Mutating an antibody Fv against a Leptospira guanylyltransferase

The target is the probable molybdenum cofactor guanylyltransferase from Leptospira wolffii.

Target sequence: MGSRDITRSIAGLILSGGYSSRMGRDKALLPFGKHHTFLSYTYYKLGRLIPSVFVSIRKDQEKTYSGLYPNYRFVSDEENGWEGPLKGILSLHSILKKEGREASVLVMPVDMPYVYSKTLSELILRFQASGKSVFYKTDEGLEPLCGLYDFSLLSSWQEEENRIEFSPKKRLENSTIECLELSTRERARFRNLNFPQDLKTKG

Starting Fv, numbered sequentially along each chain: VH: EVQLQESGPSLVKPSQTLSLTCSVTGDSVTDYPWSWIRKFPGNKLEYMGYIEIDGEIDYHPSLKSRISITRDTSKNQHYLQLSSVTTEDTATYYCANGMGEYWGEGTLVTVSA VL: DIVLTQSPATLSVTPGDSVSLSCRASQSVWNRLHWYQQKSHESPRLLIKYASQSVSGIPSRFSGSGSGTDFTLSINSVETEDFGMYFCQQDTLGSPTFGGGTKLEIK

Co-folded model of the target and the binder:
Amino acid sequence: MGSRDITRSIAGLILSGGYSSRMGRDKALLPFGKHHTFLSYTYYKLGRLIPSVFVSIRKDQEKTYSGLYPNYRFVSDEENGWEGPLKGILSLHSILKKEGREASVLVMPVDMPYVYSKTLSELILRFQASGKSVFYKTDEGLEPLCGLYDFSLLSSWQEEENRIEFSPKKRLENSTIECLELSTRERARFRNLNFPQDLKTKG
Amino acid sequence: EVQLQESGPSLVKPSQTLSLTCSVTGDSVTDYPWSWIRKFPGNKLEYMGYIEIDGEIDYHPSLKSRISITRDTSKNQHYLQLSSVTTEDTATYYCANGMGEYWGEGTLVTVSA
Amino acid sequence: DIVLTQSPATLSVTPGDSVSLSCRASQSVWNRLHWYQQKSHESPRLLIKYASQSVSGIPSRFSGSGSGTDFTLSINSVETEDFGMYFCQQDTLGSPTFGGGTKLEIK
């Protein structure tokens, strides 16, 4: 087999396992227009950029999501020594590594449906050029839940004997990564939607 | 049931701007991404570009300098403009949703002096 | 641009035959390969999405297979209404492209 750029392979991961106790509902299944949910629209956008897209879910979502999206590939949150968003990210890393794939992971949260496809594709292009993890810097610092985690970084985290830091942001701040700036138009769209009134109203 | 209908001129002179309208019924123009596709003589299909539900636009690079895709939510329509046309732009023009589930009937546009 | 090469260019068959149409991509498109049918004087109709995923309202005699660069549309027991053009389309990173088409005609 000829050498392929396996180290530049990218898998997509949508983080949909979050639960808003304030709203008491699953953000991923909120409507986005008439024919999409936040999840299906996010899956559609990321899938145009990345050949393999996975959805990180909680175990209690598995039956419902498999029924609603029988053609999606899911990663359930299983015990792996990680907490929070890193649980899903490192679960996918492990699964792909067992399959012989040295894939970097482009992560996107389900509740940022307005992020431009160009904003996401810039992460991919910069990773292809540098081989380093790529993240956007917002007014609030790095956005760790919408960015690209390179394979080597995830491998080094997976091999840690004592895992005490579970904040992706803090881990990335102590890592060699590439930071990008958002344009004014991109900043306006780089936001989480947390309430129904955050959705655009149909005319 | 979603229905799409293209409208516009069937004959355009070289160097002019081709303008087409896609009228959407049965659903809102903001409920789908919308694409323009053309079919040349000889049965070759070319994807021209699209407008997303969120308003993001993407054009085929070969057309980027002379194409514009827009929508008007109050009229429930989306539009194609192609400037500086030549006889090589003669084709049947279709509008479709981004998943290709719904297509308009197509409209033949001939570019001829 | 990703080039999609369809073969054969023309396929002549008798109703009742089973056929396979090929689409080859110039680089991997993973499973982002879709099939369309276009009959004379009609608009294209989506038959198969994501290489093998069925589409509501499409007869079960249509099926798709493949991944990466090599894809096949199969039609079990061709019916008279199946004659026409068949196109593959990819929509991976970059601009979508179509294959040159295969004409399915009555022999």
């Amino acid at each position: 087999m000829g050498s392929r750029d396996i180290t530049r392979s990218i898998a997509g991961l949508i983080l949909s396992g979050g639960y808003s106790s304030r709203m008491g509902r699953d953000k991923a299944l909120l409507p986005f227009g008439k024919h999409h949910t936040f999840l299906s629209y996010t899956y559609y956008k990321l899938g145009r950029l990345i050949p393999s897209v996975f959805v990180s879910i909680r175990k209690d979502q598995e039956k419902t999501y498999s029924g609603l999206y029988p053609n999606y590939r899911f990663v359930s949150d299983e015990e792996n020594g990680w907490e929070g968003p890193l649980k899903g990210i490192l679960s996918l890393h492990s699964i792909l590594k067992k399959e012989g794939r040295e894939a970097s992971v482009l992560v996107m949260p389900v509740d940022m449906p307005y992020v431009y496809s160009k904003t996401l594709s810039e992460l991919i292009l910069r990773f292809q050029a540098s081989g380093k993890s790529v993240f956007y810097k917002t007014d609030e610092g790095l956005e760790p839940l919408c960015g690209l985690y390179d394979f080597s970084l995830l491998s080094s985290w997976q091999e840690e004997e004592n895992r005490i830091e579970f904040s992706p942001k803090k881990r990335l701040e102590n890592s060699t990564i590439e930071c990008l700036e958002l344009s004014t138009r991109e900043r306006a769209r780089f936001r989480n939607l947390n309430f129904p009134q955050d959705l655009k109203t149909k005319g | 049931e979603v229905q799409l209908q293209e409208s516009g001129p069937s004959l355009v002179k070289p160097s002019q701007t081709l303008s087409l309208t896609c009228s959407v019924t049965g659903d809102s123009v903001t409920d789908y991404p919308w694409s323009w596709i053309r079919k040349f003589p000889g049965n070759k299909l070319e994807y021209m570009g699209y407008i997303e539900i969120d308003g993001e636009i993407d054009y085929h690079p070969s057309l980027k300098s002379r194409i514009s895709i827009t929508r008007d939510t109050s009229k429930n329509q989306h539009y194609l403009q192609l400037s500086s046309v030549t006889t090589e732009d003669t084709a049947t023009y279709y509008c479709a949703n981004g998943m290709g589930e719904y297509w308009g009937e197509g409209t033949l546009v001939t570019v001829s002096a | 641009d990703i080039v999609l090469t369809q073969s054969p260019a023309t396929l002549s068959v008798t109703p009742g035959d089973s056929v396979s149409l090929s689409c080859r991509a110039s680089q991997s498109v993973w499973n982002r390969l879709h099939w369309y049918q276009q009959k004379s004087h009609e608009s294209p109709r989506l038959l198969i999405k994501y290489a093998s995923q069925s589409v509501s309202g499409i007869p079960s005699r249509f099926s798709g297979s493949g991944s990466g660069t090599d894809f096949t549309l199969s039609i079990n027991s061709v019916e008279t209404e199946d004659f026409g053009m068949y196109f593959c389309q990819q929509d991976t990173l970059g601009s979508p492209t179509f294959g040159g088409g295969t004409k399915l005609e009555i022999k």

All structures and binding outcomes here are computer predictions, not measurements.

1. With heavy-chain Asp27→Ser and Tyr32→Ile, both in CDR-H1, predicted affinity declines. In the starting Fv, our first reference, Asp27 forms a salt bridge with target Lys34 and both hydrogen-bonds to and packs against target His35, which Tyr32 only grazes. The variant has no reliable pose, so its contacts cannot be read. Losing the negative charge beside the lysine is a plausible cost, but the two mutations cannot be separated.

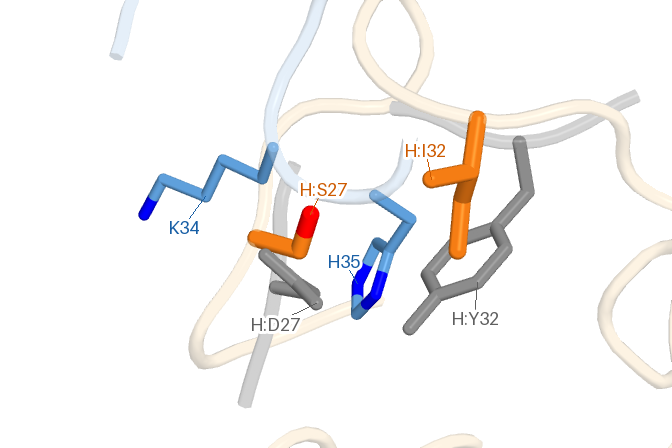
Heavy-chain Asp27→Ser and Tyr32→Ile near target Lys34 and His35, with old side chains in gray, new ones in orange and target residues in blue. Each close-up shows one of several predicted models, with close polar atoms joined by dashes; the text follows the consensus of the predictions, so the two can differ.

2. Relative to the reference, heavy-chain Asp27→Arg alone weakens the modelled association. The carboxylate that pairs with target Lys34 gives way to a long, positive side chain, and the complex is no longer placed with confidence. Repulsion probably replaces attraction, which suggests that this position needs its acid.

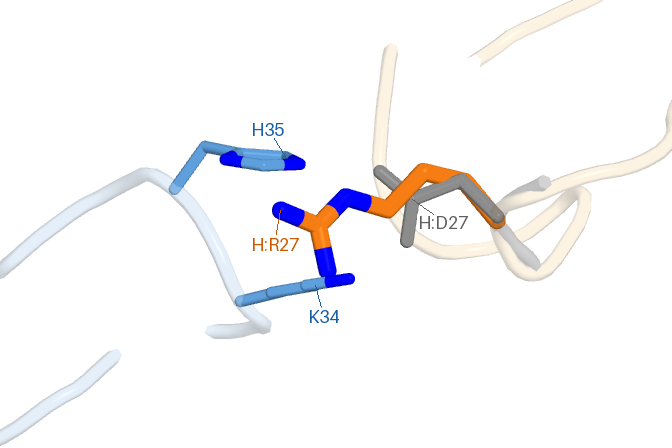
Heavy-chain Asp27→Arg, overlaid on the reference pose beside target Lys34 and His35.

3. In the heavy-chain Thr30→Arg variant, the predicted hold on the target is weaker. This CDR-H1 threonine has no consistent target contact, and the variant gives no dependable pose, so the contacts do not explain the loss. Extra positive charge may be unwelcome in a loop that faces target Lys34.

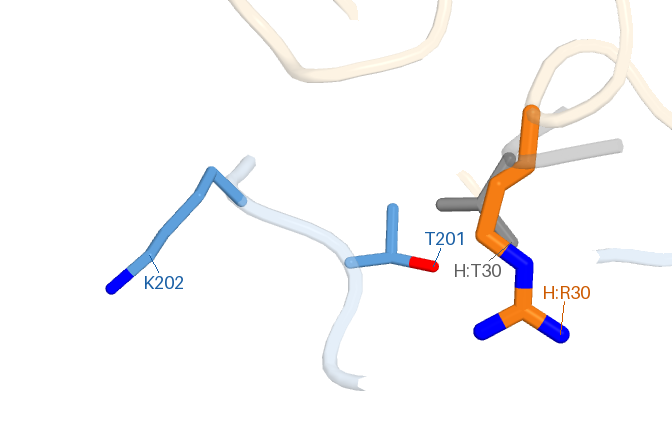
Heavy-chain Thr30→Arg, shown with target Thr201 and Lys202.

4. For heavy-chain Asp54→Trp, computed affinity falls. From CDR-H2, Asp54 forms salt bridges with target Lys45 and Arg189, makes a backbone hydrogen bond to that arginine and rests against target Tyr114. Where the tryptophan variant would sit is uncertain. A bulky, neutral indole cannot pair with those positive charges, which likely accounts for the decline.

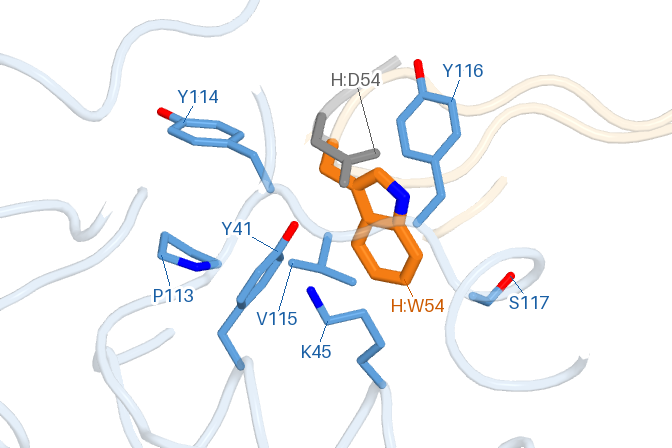
Heavy-chain Asp54→Trp among target Tyr41, Lys45 and the stretch from Pro113 to Ser117.

5. Compared with the reference, light-chain Arg32→Ile weakens the predicted association. This CDR-L1 arginine hydrogen-bonds to the backbone of target Gly47 and lies against target Arg48. No trustworthy pose emerges for the variant. Isoleucine is shorter and has no side-chain donor, so the loss of a polar link to the target backbone is a reasonable explanation.

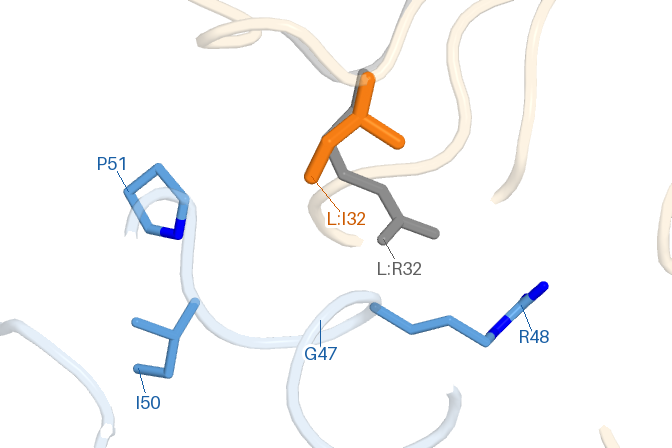
Light-chain Arg32→Ile, overlaid on the reference pose near target Gly47, Arg48, Ile50 and Pro51.

6. With heavy-chain Tyr50→Phe and light-chain Arg32→His, the modelled hold is weaker. Heavy-chain Tyr50, in CDR-H2, only brushes target Arg48 and Ser117, and phenylalanine removes its hydroxyl. Histidine can hydrogen-bond, but may not meet the backbone of target Gly47 as the arginine does. With two mutations and an uncertain pose, neither can be singled out.

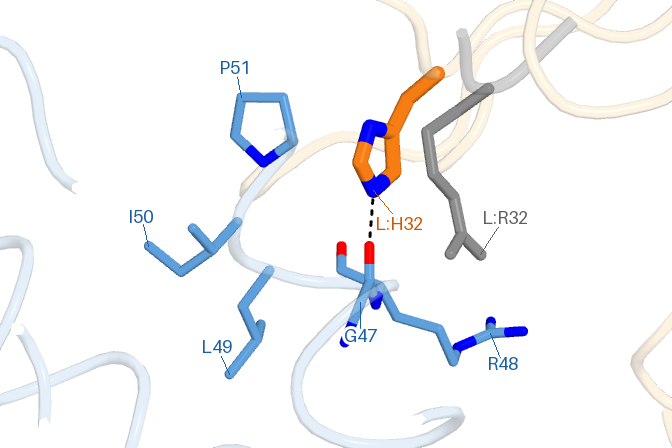
Light-chain Arg32→His beside target residues Gly47 to Pro51.

7. For heavy-chain Asp27→Lys together with light-chain Thr92→Ile, predicted affinity drops. The lysine puts a positive charge where the aspartate pairs with target Lys34, while Thr92, in CDR-L3, has only a glancing contact with target Arg48 to lose. The variant's binding geometry is unresolved. Design 2 makes the charge reversal the likelier cause, and the isoleucine's own effect is unknown.

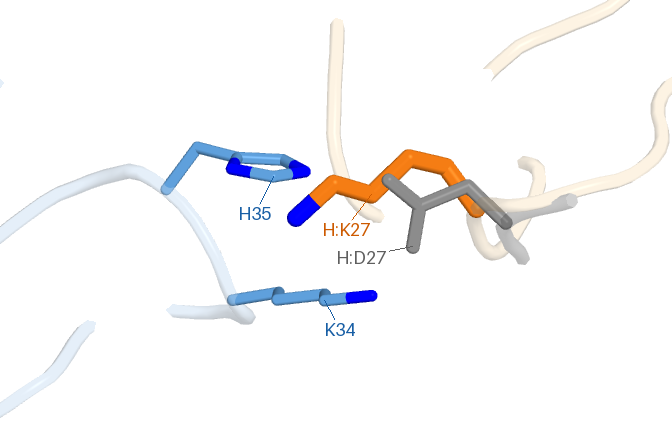
Heavy-chain Asp27→Lys, superimposed on the reference pose with target Lys34 and His35.

8. Relative to the reference, heavy-chain Asp27→Gln and Glu56→Ser weaken the computed association. Glu56, in CDR-H2, lies against target Tyr116 and Ser117 and hydrogen-bonds to the backbone of target Ser117 and Lys118. Serine may be too short for that job, and glutamine cannot keep the salt bridge to target Lys34. Either loss could matter, and there is no reliable pose to check them against.

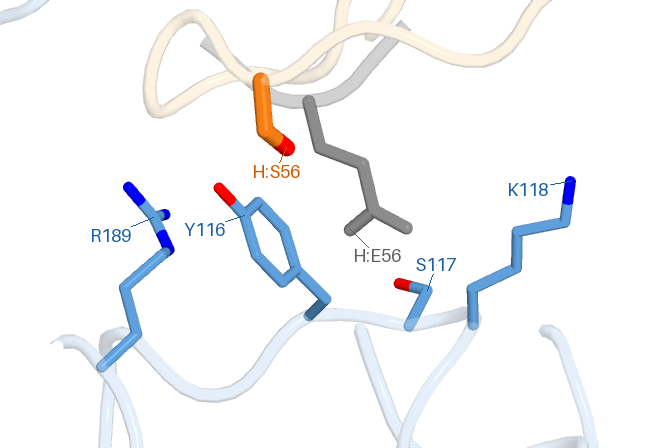
Heavy-chain Glu56→Ser with target Tyr116, Ser117, Lys118 and Arg189.

9. In the light-chain Trp30→Met variant, the hold on the target is predicted to be weaker. This CDR-L1 tryptophan packs against target Pro51, and a broad aromatic face is generally a good partner for a proline ring. The variant cannot be placed confidently. Methionine is hydrophobic too, but perhaps too narrow and flexible to substitute. The starting Fv is still the reference.

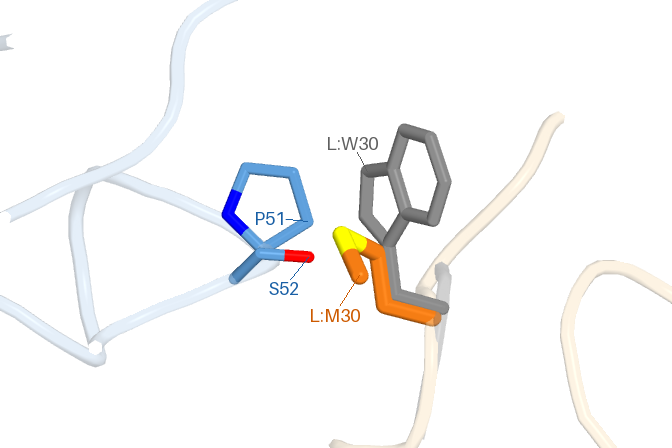
Light-chain Trp30→Met, overlaid on the reference pose near target Pro51 and Ser52.

10. For light-chain Pro96→Phe, predicted affinity improves. The CDR-L3 proline makes no lasting contact with the target, whereas phenylalanine packs against target Arg48. Aromatic rings sit well against both the aliphatic stem and the flat, charged head of arginine, so this contact is a likely source of the gain. Removing proline may also let the loop adjust. The mutation is carried forward in the new reference.

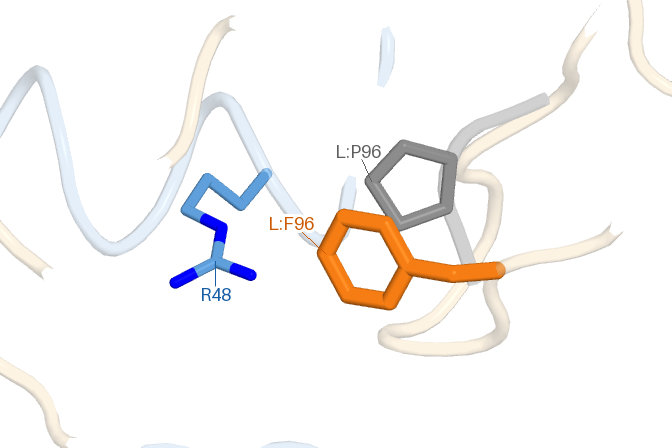
Light-chain Pro96→Phe beside target Arg48.

11. Against that reference, heavy-chain Tyr32→Phe weakens the modelled association. Tyrosine only skims target His35, while phenylalanine packs against it, so the contacts do not account for the result. The hydroxyl may help with solvation or loop shape. Closer packing does not guarantee a better prediction, and the tyrosine stays.

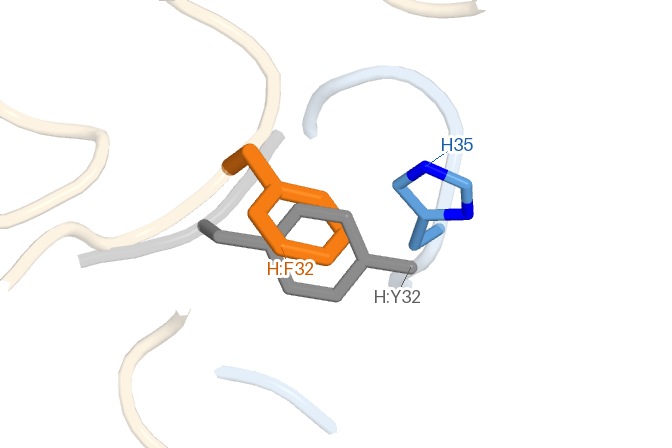
Heavy-chain Tyr32→Phe beside target His35.

12. In the light-chain Thr92→Phe variant, the predicted hold is much stronger. Threonine grazes target Arg48, and phenylalanine has no consistent target contact of its own in this design. Elsewhere, heavy-chain Asp54 gains a backbone hydrogen bond to target Tyr41, light-chain Trp30 picks up target Ile10, and light-chain Arg32 stops packing against target Arg48. The ring may act indirectly, by shaping CDR-L3 or shifting how the Fv sits, though the contacts do not fully explain so large a gain. This design becomes the reference.

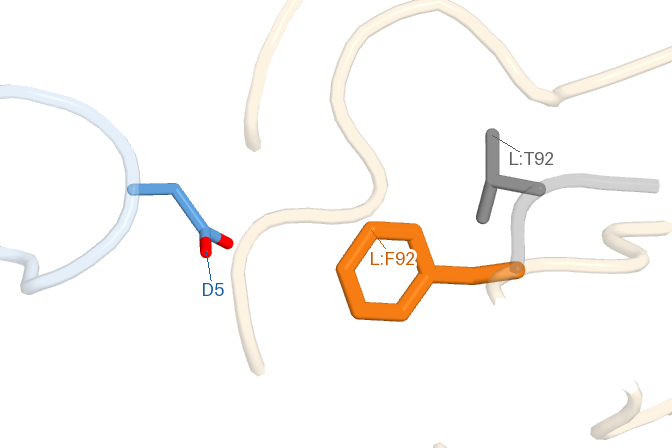
Light-chain Thr92→Phe, shown with target Asp5.

13. With heavy-chain Pro33→Arg and light-chain Gly94→Leu, computed affinity improves. Gly94, in CDR-L3, has no stable contact, but leucine packs against target Leu49, Ser117 and Lys118. Pro33, in CDR-H1, by now only brushes target Tyr44 and Arg48. Its replacement packs against that arginine, bringing like charges close together. Meanwhile, packing is lost between heavy-chain Asp27 and target His35, light-chain Trp30 and target Ile10, and light-chain Leu93 and target Ser121. The leucine's added nonpolar surface is an appealing explanation, but neither mutation is tested alone. Both go into the reference.

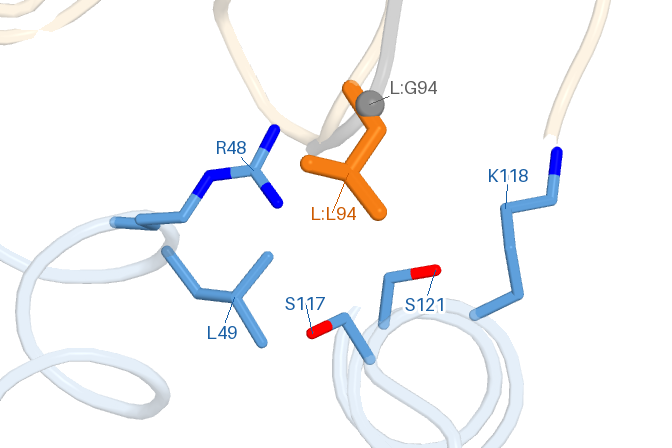
Light-chain Gly94→Leu among target Arg48, Leu49, Ser117, Lys118 and Ser121.

14. Relative to the reference, heavy-chain Glu56→Arg greatly weakens the predicted association. Glutamate hydrogen-bonds to target Ser117 and to the backbone there and at Lys118. Arginine merely packs against target Tyr116 and Lys118. These residues lie around the start of a helix, where exposed backbone NH groups probably need an acceptor that arginine's side chain cannot supply. Heavy-chain Asp54 also loses its salt bridge to target Lys45 and its packing with target Phe32 and Tyr114. New packing elsewhere, on target Tyr44, Tyr116 and Ile10, does not compensate, and the glutamate is kept.

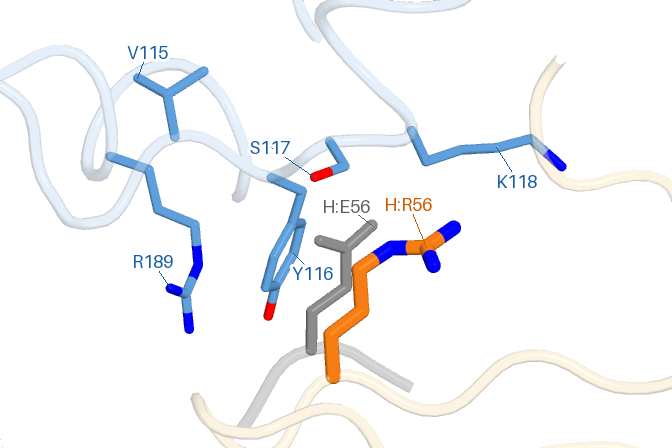
Heavy-chain Glu56→Arg with target residues Val115 to Lys118 and Arg189.

15. In the variant with heavy-chain Ile53→Met and Asp54→Arg, the modelled hold is weaker. Isoleucine packs against target Tyr41, and methionine extends this to target His36 and Tyr44. Arginine keeps the aspartate's packing with target Phe32, Tyr41 and Tyr114, but loses the salt bridges to target Lys45 and Arg189 and the hydrogen bonds to target Tyr41 and Arg189. Heavy-chain Asp27 regains packing with target His35, while heavy-chain Glu56 loses it with target Ser117. Read alongside design 4, the missing acid is the likelier cause, although methionine's share is unknown. Neither mutation is kept.

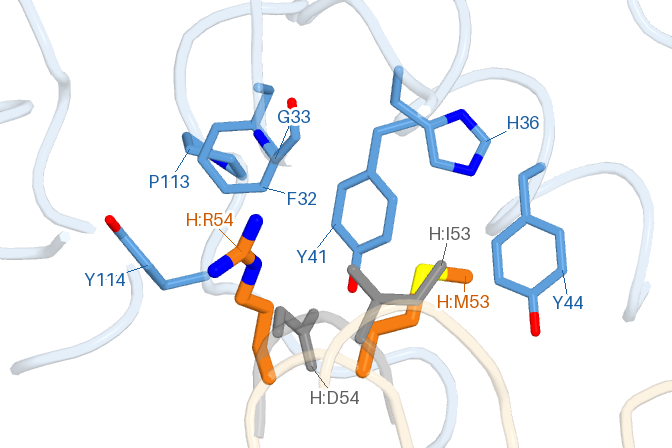
Heavy-chain Ile53→Met and Asp54→Arg near target Phe32, His36, Tyr41, Tyr44 and Tyr114.

16. For light-chain Arg32→Asn, predicted affinity holds about steady. In the reference, arginine hydrogen-bonds to the backbone of target Gly47 and Arg48 and packs against target Ile50. Asparagine keeps only the bond to the Arg48 backbone, and heavy-chain Asp54 loses its backbone hydrogen bond to target Tyr41. A well-placed donor may therefore matter more here than charge or length. Designs 5 and 6 are compatible with that idea, though they use the starting Fv as their background. The reference keeps its arginine.

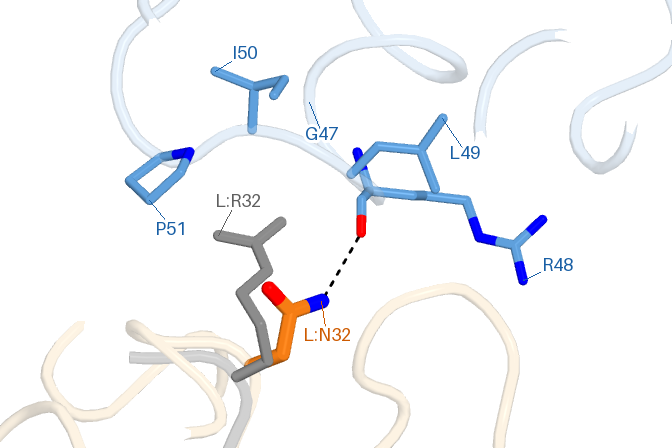
Light-chain Arg32→Asn beside target residues Gly47 to Pro51.

The best overall is design 13, which carries heavy-chain Pro33→Arg and light-chain Thr92→Phe, Gly94→Leu and Pro96→Phe. Its interface is modelled with confidence, and its predicted binding is far better than that of the starting Fv.

Final sequence: VH: EVQLQESGPSLVKPSQTLSLTCSVTGDSVTDYRWSWIRKFPGNKLEYMGYIEIDGEIDYHPSLKSRISITRDTSKNQHYLQLSSVTTEDTATYYCANGMGEYWGEGTLVTVSA VL: DIVLTQSPATLSVTPGDSVSLSCRASQSVWNRLHWYQQKSHESPRLLIKYASQSVSGIPSRFSGSGSGTDFTLSINSVETEDFGMYFCQQDFLLSFTFGGGTKLEIK

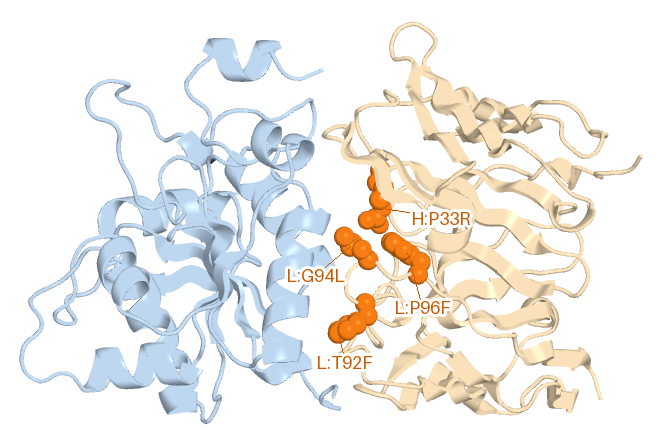
The whole final complex, with the target in pale blue, the binder in pale orange and the side chains that differ from the start as orange spheres.

So what does this target want? On the heavy chain, the predictions favor acids facing a largely basic surface. Asp54 pairs with target Lys45 and Arg189, Glu56 meets the backbone of target Ser117 and Lys118, and Asp27 pairs with target Lys34. Heavy-chain Glu52 and Asp58 also form salt bridges in the final model, to target Arg48 and Lys118 respectively, though neither is tested by mutation.

On the light chain, the predictions favor large nonpolar side chains. Trp30 covers target Ile6, Thr7, Ile50 and Pro51, Leu93 meets target Ile124 and Leu125, and Leu94 reaches target Leu49. Phenylalanines at light-chain positions 92 and 96 each help as single mutations, possibly in part through loop shape: in the final model Phe92 touches target Ile6, while Phe96 is no longer among the main contacts. Light-chain position 32 appears to suit a donor to the target backbone, either arginine or asparagine.

The predictions argue against removing or reversing the negative charge at heavy-chain positions 27, 54 and 56, even where extra packing comes in exchange. They also disfavor arginine at heavy-chain 30, phenylalanine at heavy-chain 32, methionine at light-chain 30 and isoleucine at light-chain 32. Heavy-chain Arg33 is the only added positive charge carried forward, and because it arrives with light-chain Leu94, it is best regarded as tolerated in that pairing.